The target is a phosphatase from Gammaproteobacteria incertae sedis, possibly a single domain of it.

Target sequence: MTHHFIKNAESVVDGFRSMLDDDVLNAVGEENLGQLQVLIESAITTVVLESMEQVADKIEALGHQVRHDAETYDDNQDLV

Starting binder sequence: NEEEEAEEIIEEANTPAEKTRVIIALIIIIVLVRALKKSGNKELLEKAVKKFEKQLEEEAKNNPSMAKAYKKLIKFLKRLAAS

Predicted complex (target, then binder):
């Protein structure tokens, strides 16, 4: 599995670095900032996958409705 | 407990974009506060809490649909910092 949102996570972390003073950033430490980036990338990935599943479900429901409509239209001409 | 409070805040989000913002904010709050508490410098912790609170208040103004979630995030930030 590749990490699809690394640049997005980097951008978020960079934004928070710019918000905080250097003494606060030094106290947090680069290890924790690195962990932050990894967790943020994972969170974005999880929410995007959940959202894609919801869209896929809607597409499947639409496809089912279209097939149902086609079958209903065909009732008077198709006995199978 | 902190896990239950975090879940309640995430439930305030109605869209994937809103949910993403809440989860990112929660992650930042937890990592930042824990790291700064480990450092032992209460002045730096209070400084960081004030800055993040201000940022959340500004985001609430810019995103009224999320104002309730941001208010809960501010409460969570302060509670975690004080614990």
């Amino acid at each position: 599995m590749t990490h699809h949102f690394i640049k997005n996570a980097e951008s978020v972390v960079d934004g928070f670095r710019s918000m905080l003073d250097d003494d606060v950033l030094n106290a947090v430490g680069e290890e924790n900032l690195g962990q932050l980036q990894v967790l943020i990338e994972s969170a974005i990935t999880t929410v995007v996958l959940e959202s894609m599943e919801q869209v896929a479900d809607k597409i499947e429901a639409l496809g089912h409705q279209v097939r149902h409509d086609a079958e209903t239209y065909d009732d008077n001409q198709d006995l199978v | 407990n902190e896990e239950e409070e975090a879940e309640e805040i995430i439930e305030e989000a109605n869209t994937p974009a809103e949910k993403t913002r809440v989860i990112i904010a929660l992650i930042i709050i937890i990592v930042l506060v824990r790291a700064l508490k480990k450092s032992g410098n209460k002045e730096l912790l209070e400084k960081a809490v004030k800055k993040f609170e201000k940022q959340l208040e500004e985001e609430a103004k810019n995103n009224p649909s999320m104002a309730k979630a941001y208010k809960k995030l501010i409460k969570f930030l302060k509670r975690l910092a004080a614990s």

Every structure, gain, loss and neutral effect described here is a computational estimate, not a measurement.

Q: What do L44K and F52I, both in the binder's third helix, do to the starting design?

A: The variant is inferior by the score. K44 still lies against target D23 and V24, but I52 only grazes target M19, where phenylalanine packed. Lost aromatic packing or a charge beside valine could be responsible.

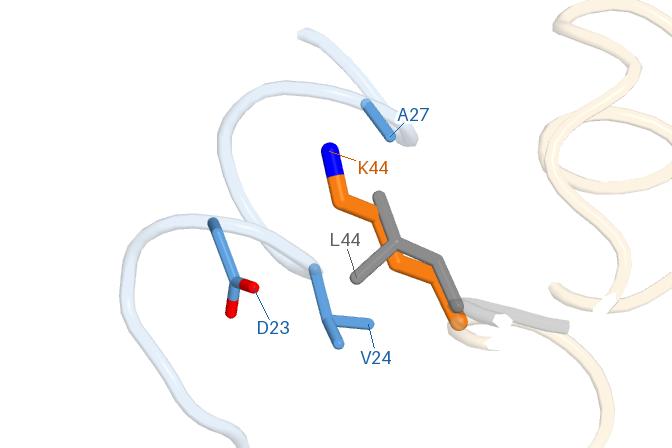
L44K beside target D23, V24 and A27, with the old side chain gray, the new one orange and target residues blue. Here and below, any dashes link polar atoms that lie close in one sampled model; only those that persist from model to model count as bonds in the text.

Q: How does V31I, in the binder's second helix, fare?

A: It is predicted to be deleterious. Valine packs against target N32 and L36, whereas isoleucine meets N32 and Q35, and binder A35 loses its contact with N32. The extra carbon may disturb a close fit. The starting design remains the reference, the design to beat.

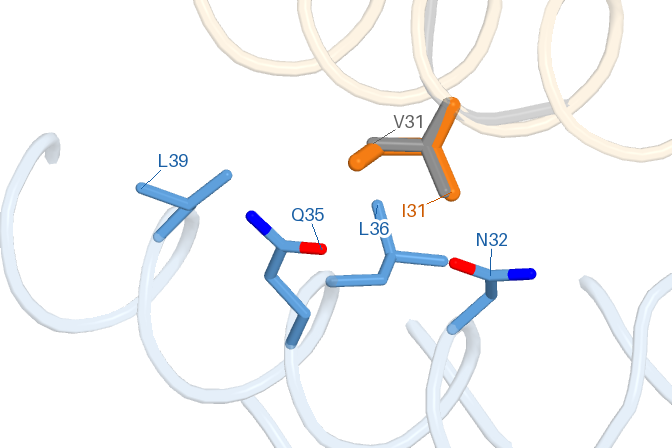
V31I with target N32, Q35, L36 and L39.

Q: What about I27A, one turn earlier in that helix?

A: The calculation disfavors it. Isoleucine rests on target L39 and I40, and with alanine the binder has no reliable placement. A methyl group is probably too short to cover this hydrophobic patch.

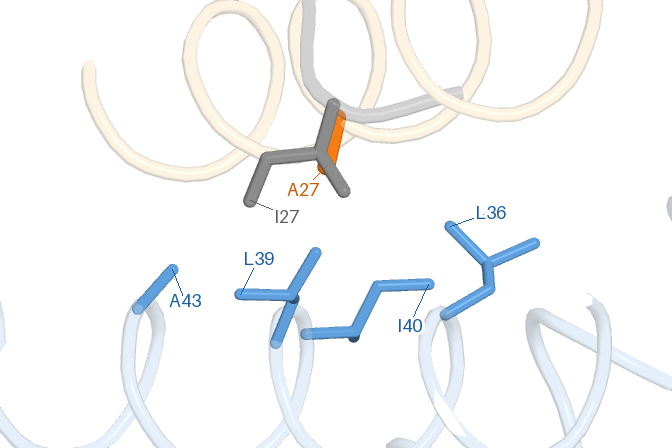
I27A with target L36, L39, I40 and A43.

Q: And if I27A is combined with V31I and Q55H?

A: This variant is also less likely to bind, by the model, although it can be placed. A27 merely brushes target L36 and L39, while I31 now reaches L39 as well as N32 and L36, perhaps filling some vacated space. H55 keeps glutamine's contact with target M19.

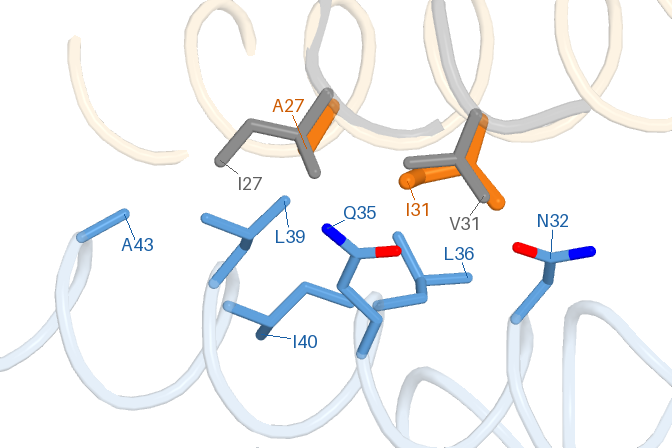
V31I and I27A with target N32, Q35, L36, L39, I40 and A43.

Q: What follows from K51Y with F52I in the third helix?

A: Predicted affinity falls sharply, and no dependable pose emerges. The replacements remove lysine's salt bridge to target D21 and phenylalanine's packing on target M19. F52I kept a pose in its earlier pairing, so suspicion falls on tyrosine's bulk or on the combination.

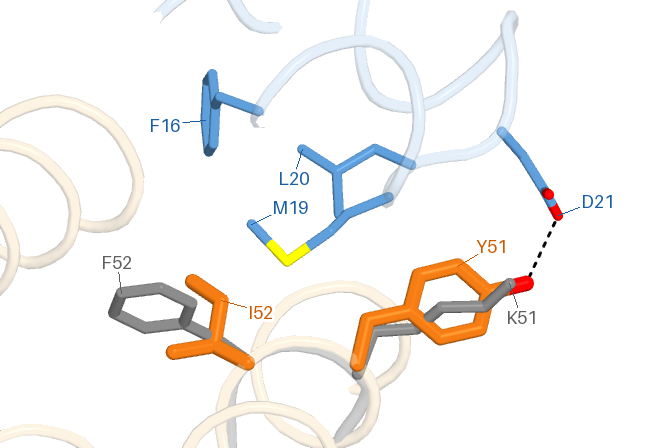
K51Y and F52I with target F16, M19, L20 and D21.

Q: How do P16E, L32H and L36S, along the second helix, compare with the reference?

A: They are far inferior by the score, leaving the binder's position uncertain. In the reference, P16 contacts target S51, L32 lies at the edge of target L20, V24 and V28, and L36 packs on target V24, A27 and V28. Making both leucines polar plausibly deprives that nonpolar surface of its partners.

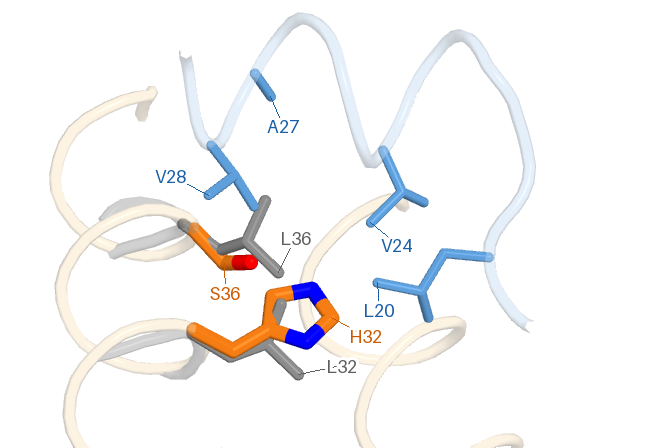
L32H and L36S, laid onto the reference pose, with target L20, V24, A27 and V28.

Q: What is the effect of T20L, L36G and Q55M together?

A: They are expected to reduce affinity, and the model cannot settle on a pose. Binder T20 only skimmed target I44 and V47, and Q55 lay on target M19. Glycine is a reasonable suspect, since it removes the leucine covering target V24, A27 and V28 and tends to destabilize helices.

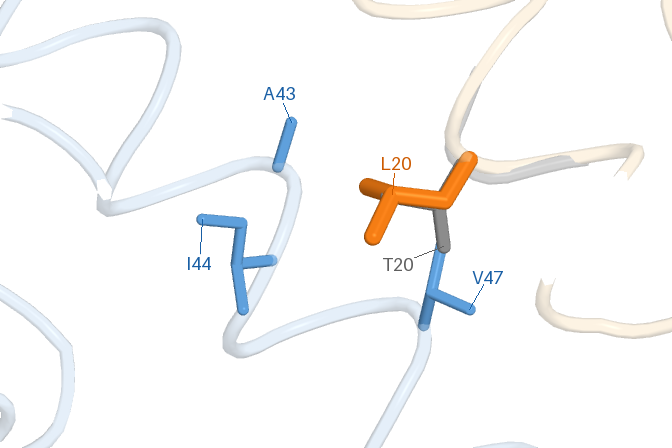
T20L with target A43, I44 and V47.

Q: And T20L paired with K38Q?

A: The calculation favors this variant, which becomes the reference. Leucine packs against target A43, I44 and V47, a hydrophobic patch that threonine hardly reached, although binder I24 gives up its contact with I44. Neither residue at binder position 38 touches the target consistently, so leucine is the likelier contributor, though it is not tested alone.

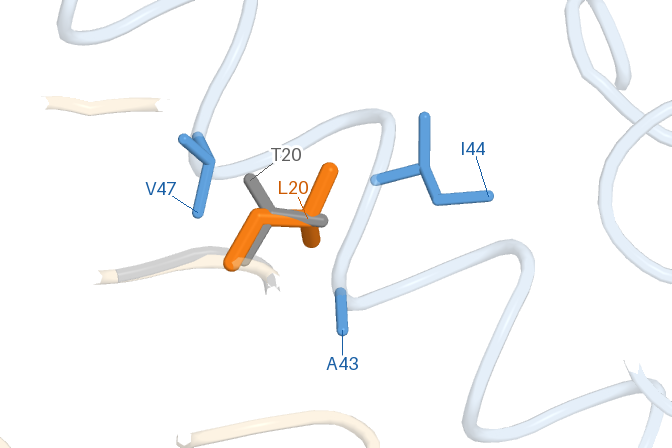
T20L beside target A43, I44 and V47.

Q: What happens on adding P16E, S39A and E58K?

A: The set is predicted to be beneficial and is carried forward. The contacts do not explain why. E16 trades proline's packing on target S51 for a place near the like-charged target E50, A39 only grazes target A27 as serine did, and position 58 has no lasting target contact before or after.

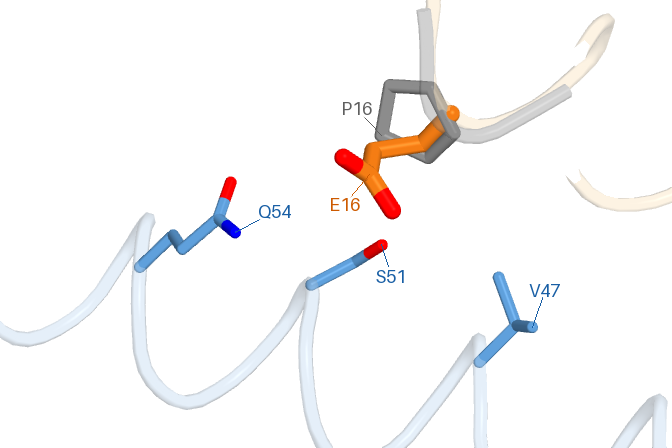
P16E with target V47, S51 and Q54.

Q: How does the third helix respond to K47Y?

A: The variant is inferior by the score. Tyrosine keeps the packing on target D21 and V24 and hydrogen-bonds to D21, but lysine's salt bridges to target D21 and D23 are gone. Added packing elsewhere does not compensate, suggesting that this acidic spot prefers a positive charge.

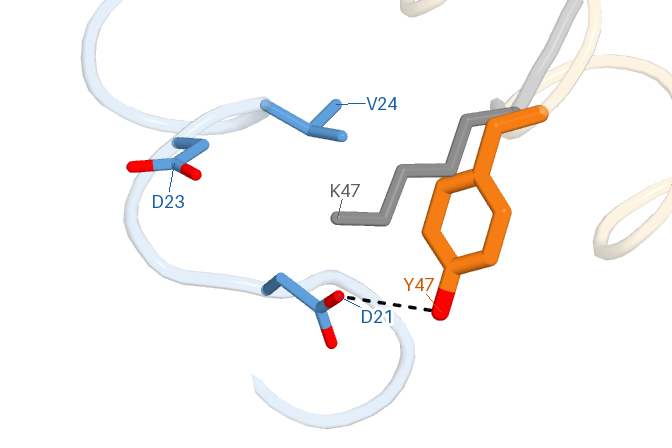
K47Y with target D21, D23 and V24.

Q: What does I23M do in the second helix?

A: It is predicted to be neutral and is not retained. Methionine packs on target A43 and V47, which isoleucine only brushed. More contact does not necessarily make a better design.

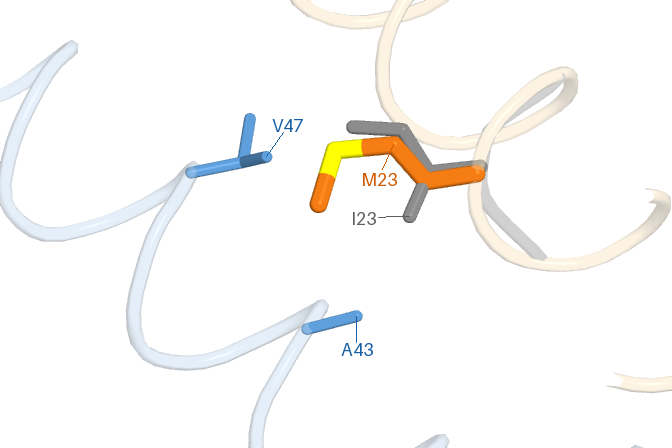
I23M with target A43 and V47.

Q: Where do E16Q, I24H and F52L leave the design?

A: It is much less likely to bind, by the model. Q16 sheds the like-charge pairing with target E50 and hydrogen-bonds to target S51. However, H24 puts a polar ring against target I40 and I44 where isoleucine packed on I40, and L52 largely loses phenylalanine's contact with target M19. Either could outweigh the new bond.

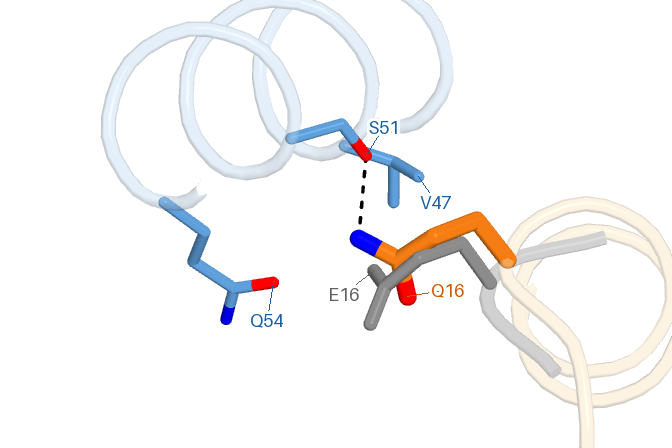
E16Q with target V47, S51 and Q54.

Q: What comes of K51M alone?

A: The score is essentially unchanged, and the reference keeps lysine. Methionine exchanges the salt bridge with target D21 for packing on target L20 and D21. That bridge appears replaceable, at least by a slender, flexible side chain.

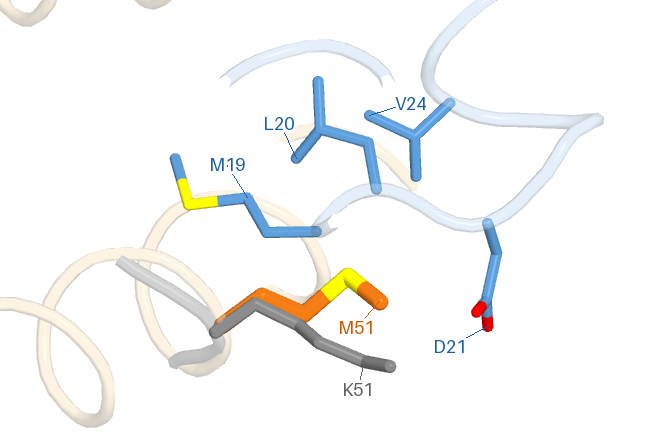
K51M with target M19, L20, D21 and V24.

Q: How do I28G, K47D and A48N fare together?

A: They are strongly disfavored, with no trustworthy pose. Glycine removes I28's packing on target F16 and L36, aspartate brings negative charge toward target D21 and D23, and asparagine enlarges a residue lying near target L20 and V24. Any of these could contribute.

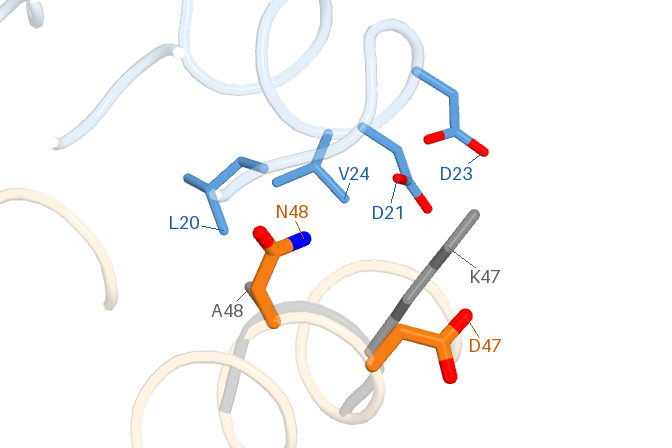
K47D and A48N, laid onto the reference pose, with target L20, D21, D23 and V24.

Q: What about I24T, A39M and K47H?

A: A large drop in affinity is expected, and the binder has no clear placement. Threonine offers target I40 less nonpolar surface, methionine adds bulk near target A27, and mostly uncharged histidine is a poor substitute for lysine's salt bridges. Their individual effects cannot be separated.

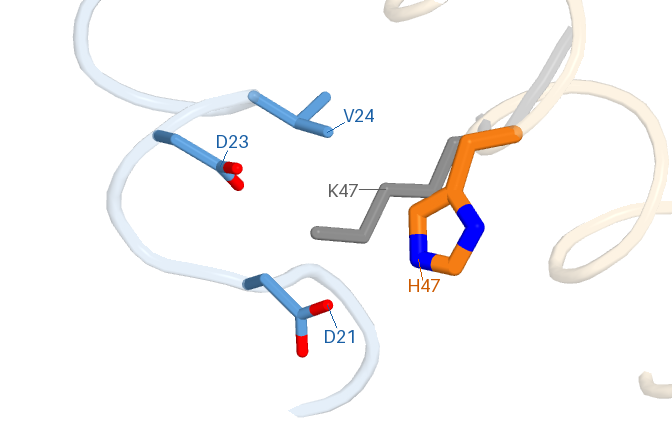
K47H, laid onto the reference pose, with target D21, D23 and V24.

Q: What does I28M change, midway along the second helix?

A: It is expected to enhance affinity and joins the reference. Methionine keeps isoleucine's contact with target F16 and loses that with target L36, while binder F52 gains packing on F16 and binder A48 on target V24. The unbranched side chain may let the third helix settle closer.

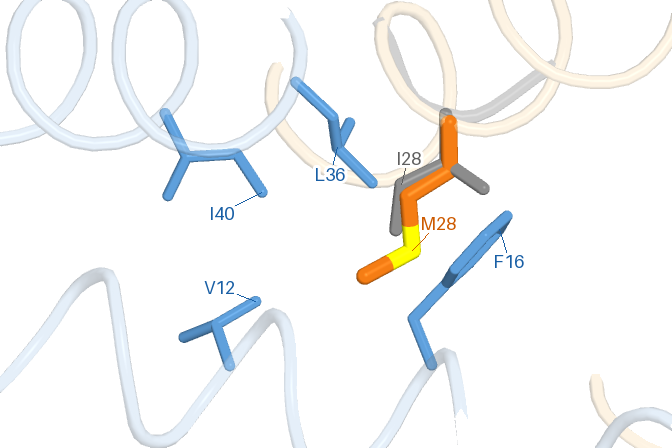
I28M with target V12, F16, L36 and I40.

Q: How does the design take A35K and L44F?

A: The variant is far inferior by the score and lacks a convincing pose. Binder A35 sits against target V28 and N32, and L44 against target D23. Both replacements are larger, so crowding is a plausible cause.

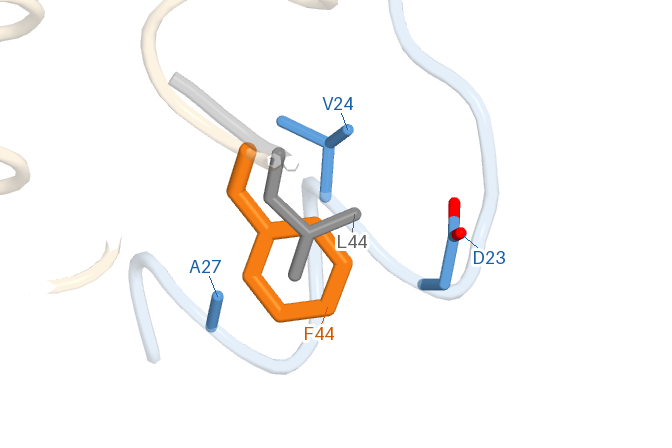
L44F with target D23, V24 and A27.

Q: What is the result of L36Y, late in the second helix?

A: It is predicted to be strongly deleterious, with no reliable docking. Leucine fits against target V24, A27 and V28, where a long ring with a hydroxyl may not. Together with the serine and glycine variants, this suggests a need for a medium-sized aliphatic side chain.

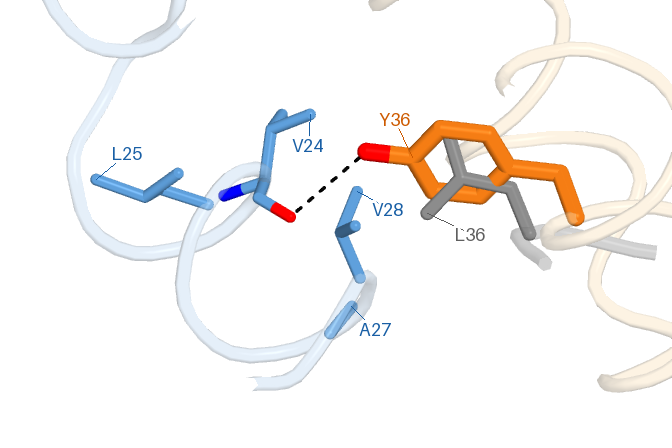
L36Y with target V24, L25, A27 and V28.

Q: And M28W with A48K?

A: The calculation heavily disfavors the pair and finds no secure pose. M28 packs on target F16 and A48 on target V24. A bulky indole and a long, charged lysine may overfill these sites, though neither is tested alone.

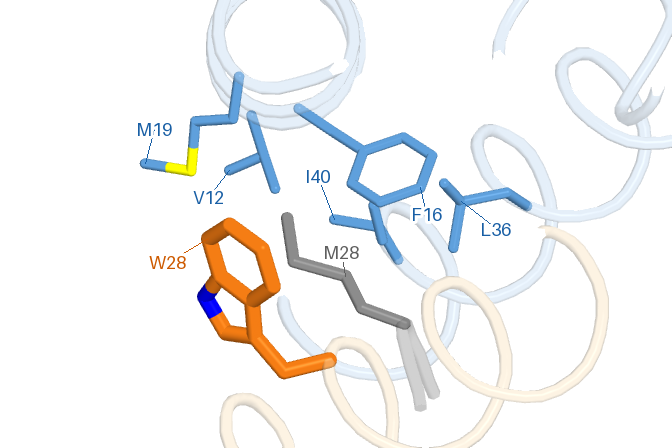
M28W with target V12, F16, M19, L36 and I40.

The best design overall carries P16E, T20L, I28M, K38Q, S39A and E58K. It is far superior to the start by the score, and its interface is confidently predicted.

Final binder sequence: NEEEEAEEIIEEANTEAEKLRVIIALIMIIVLVRALKQAGNKELLEKAVKKFEKQLEKEAKNNPSMAKAYKKLIKFLKRLAAS

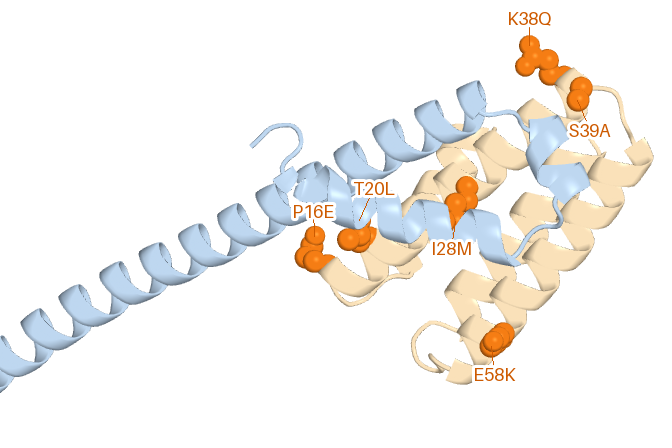
The final complex, with the target pale blue, the binder pale orange and side chains that differ from the start as orange spheres.

The predictions favor a binder whose second helix covers the target's hydrophobic surface with well-fitted aliphatic side chains. Binder L20 meets target A43, I44 and V47, binder I24 meets I40, and binder I27 meets L39. Binder M28 and L32 meet target F16, and binder L36 covers target V24, A27 and V28. Small residues appear to suit binder positions 31, 35 and 48, where the design keeps valine and alanines.

On the third helix, the predictions favor aromatic F52 against target F16 and M19, and positively charged K47 beside target D21 and D23, while position 51 accepts lysine or methionine. In the final model, binder K19 also forms a salt bridge with target E50 and binder E16 hydrogen-bonds to target Q54, though neither contact is tested separately. The calculations argue against shrinking the hydrophobic residues or making them polar, removing the charge at position 47, and placing large rings at positions 28, 36 or 44, with the caution that many of these changes are seen only in combination.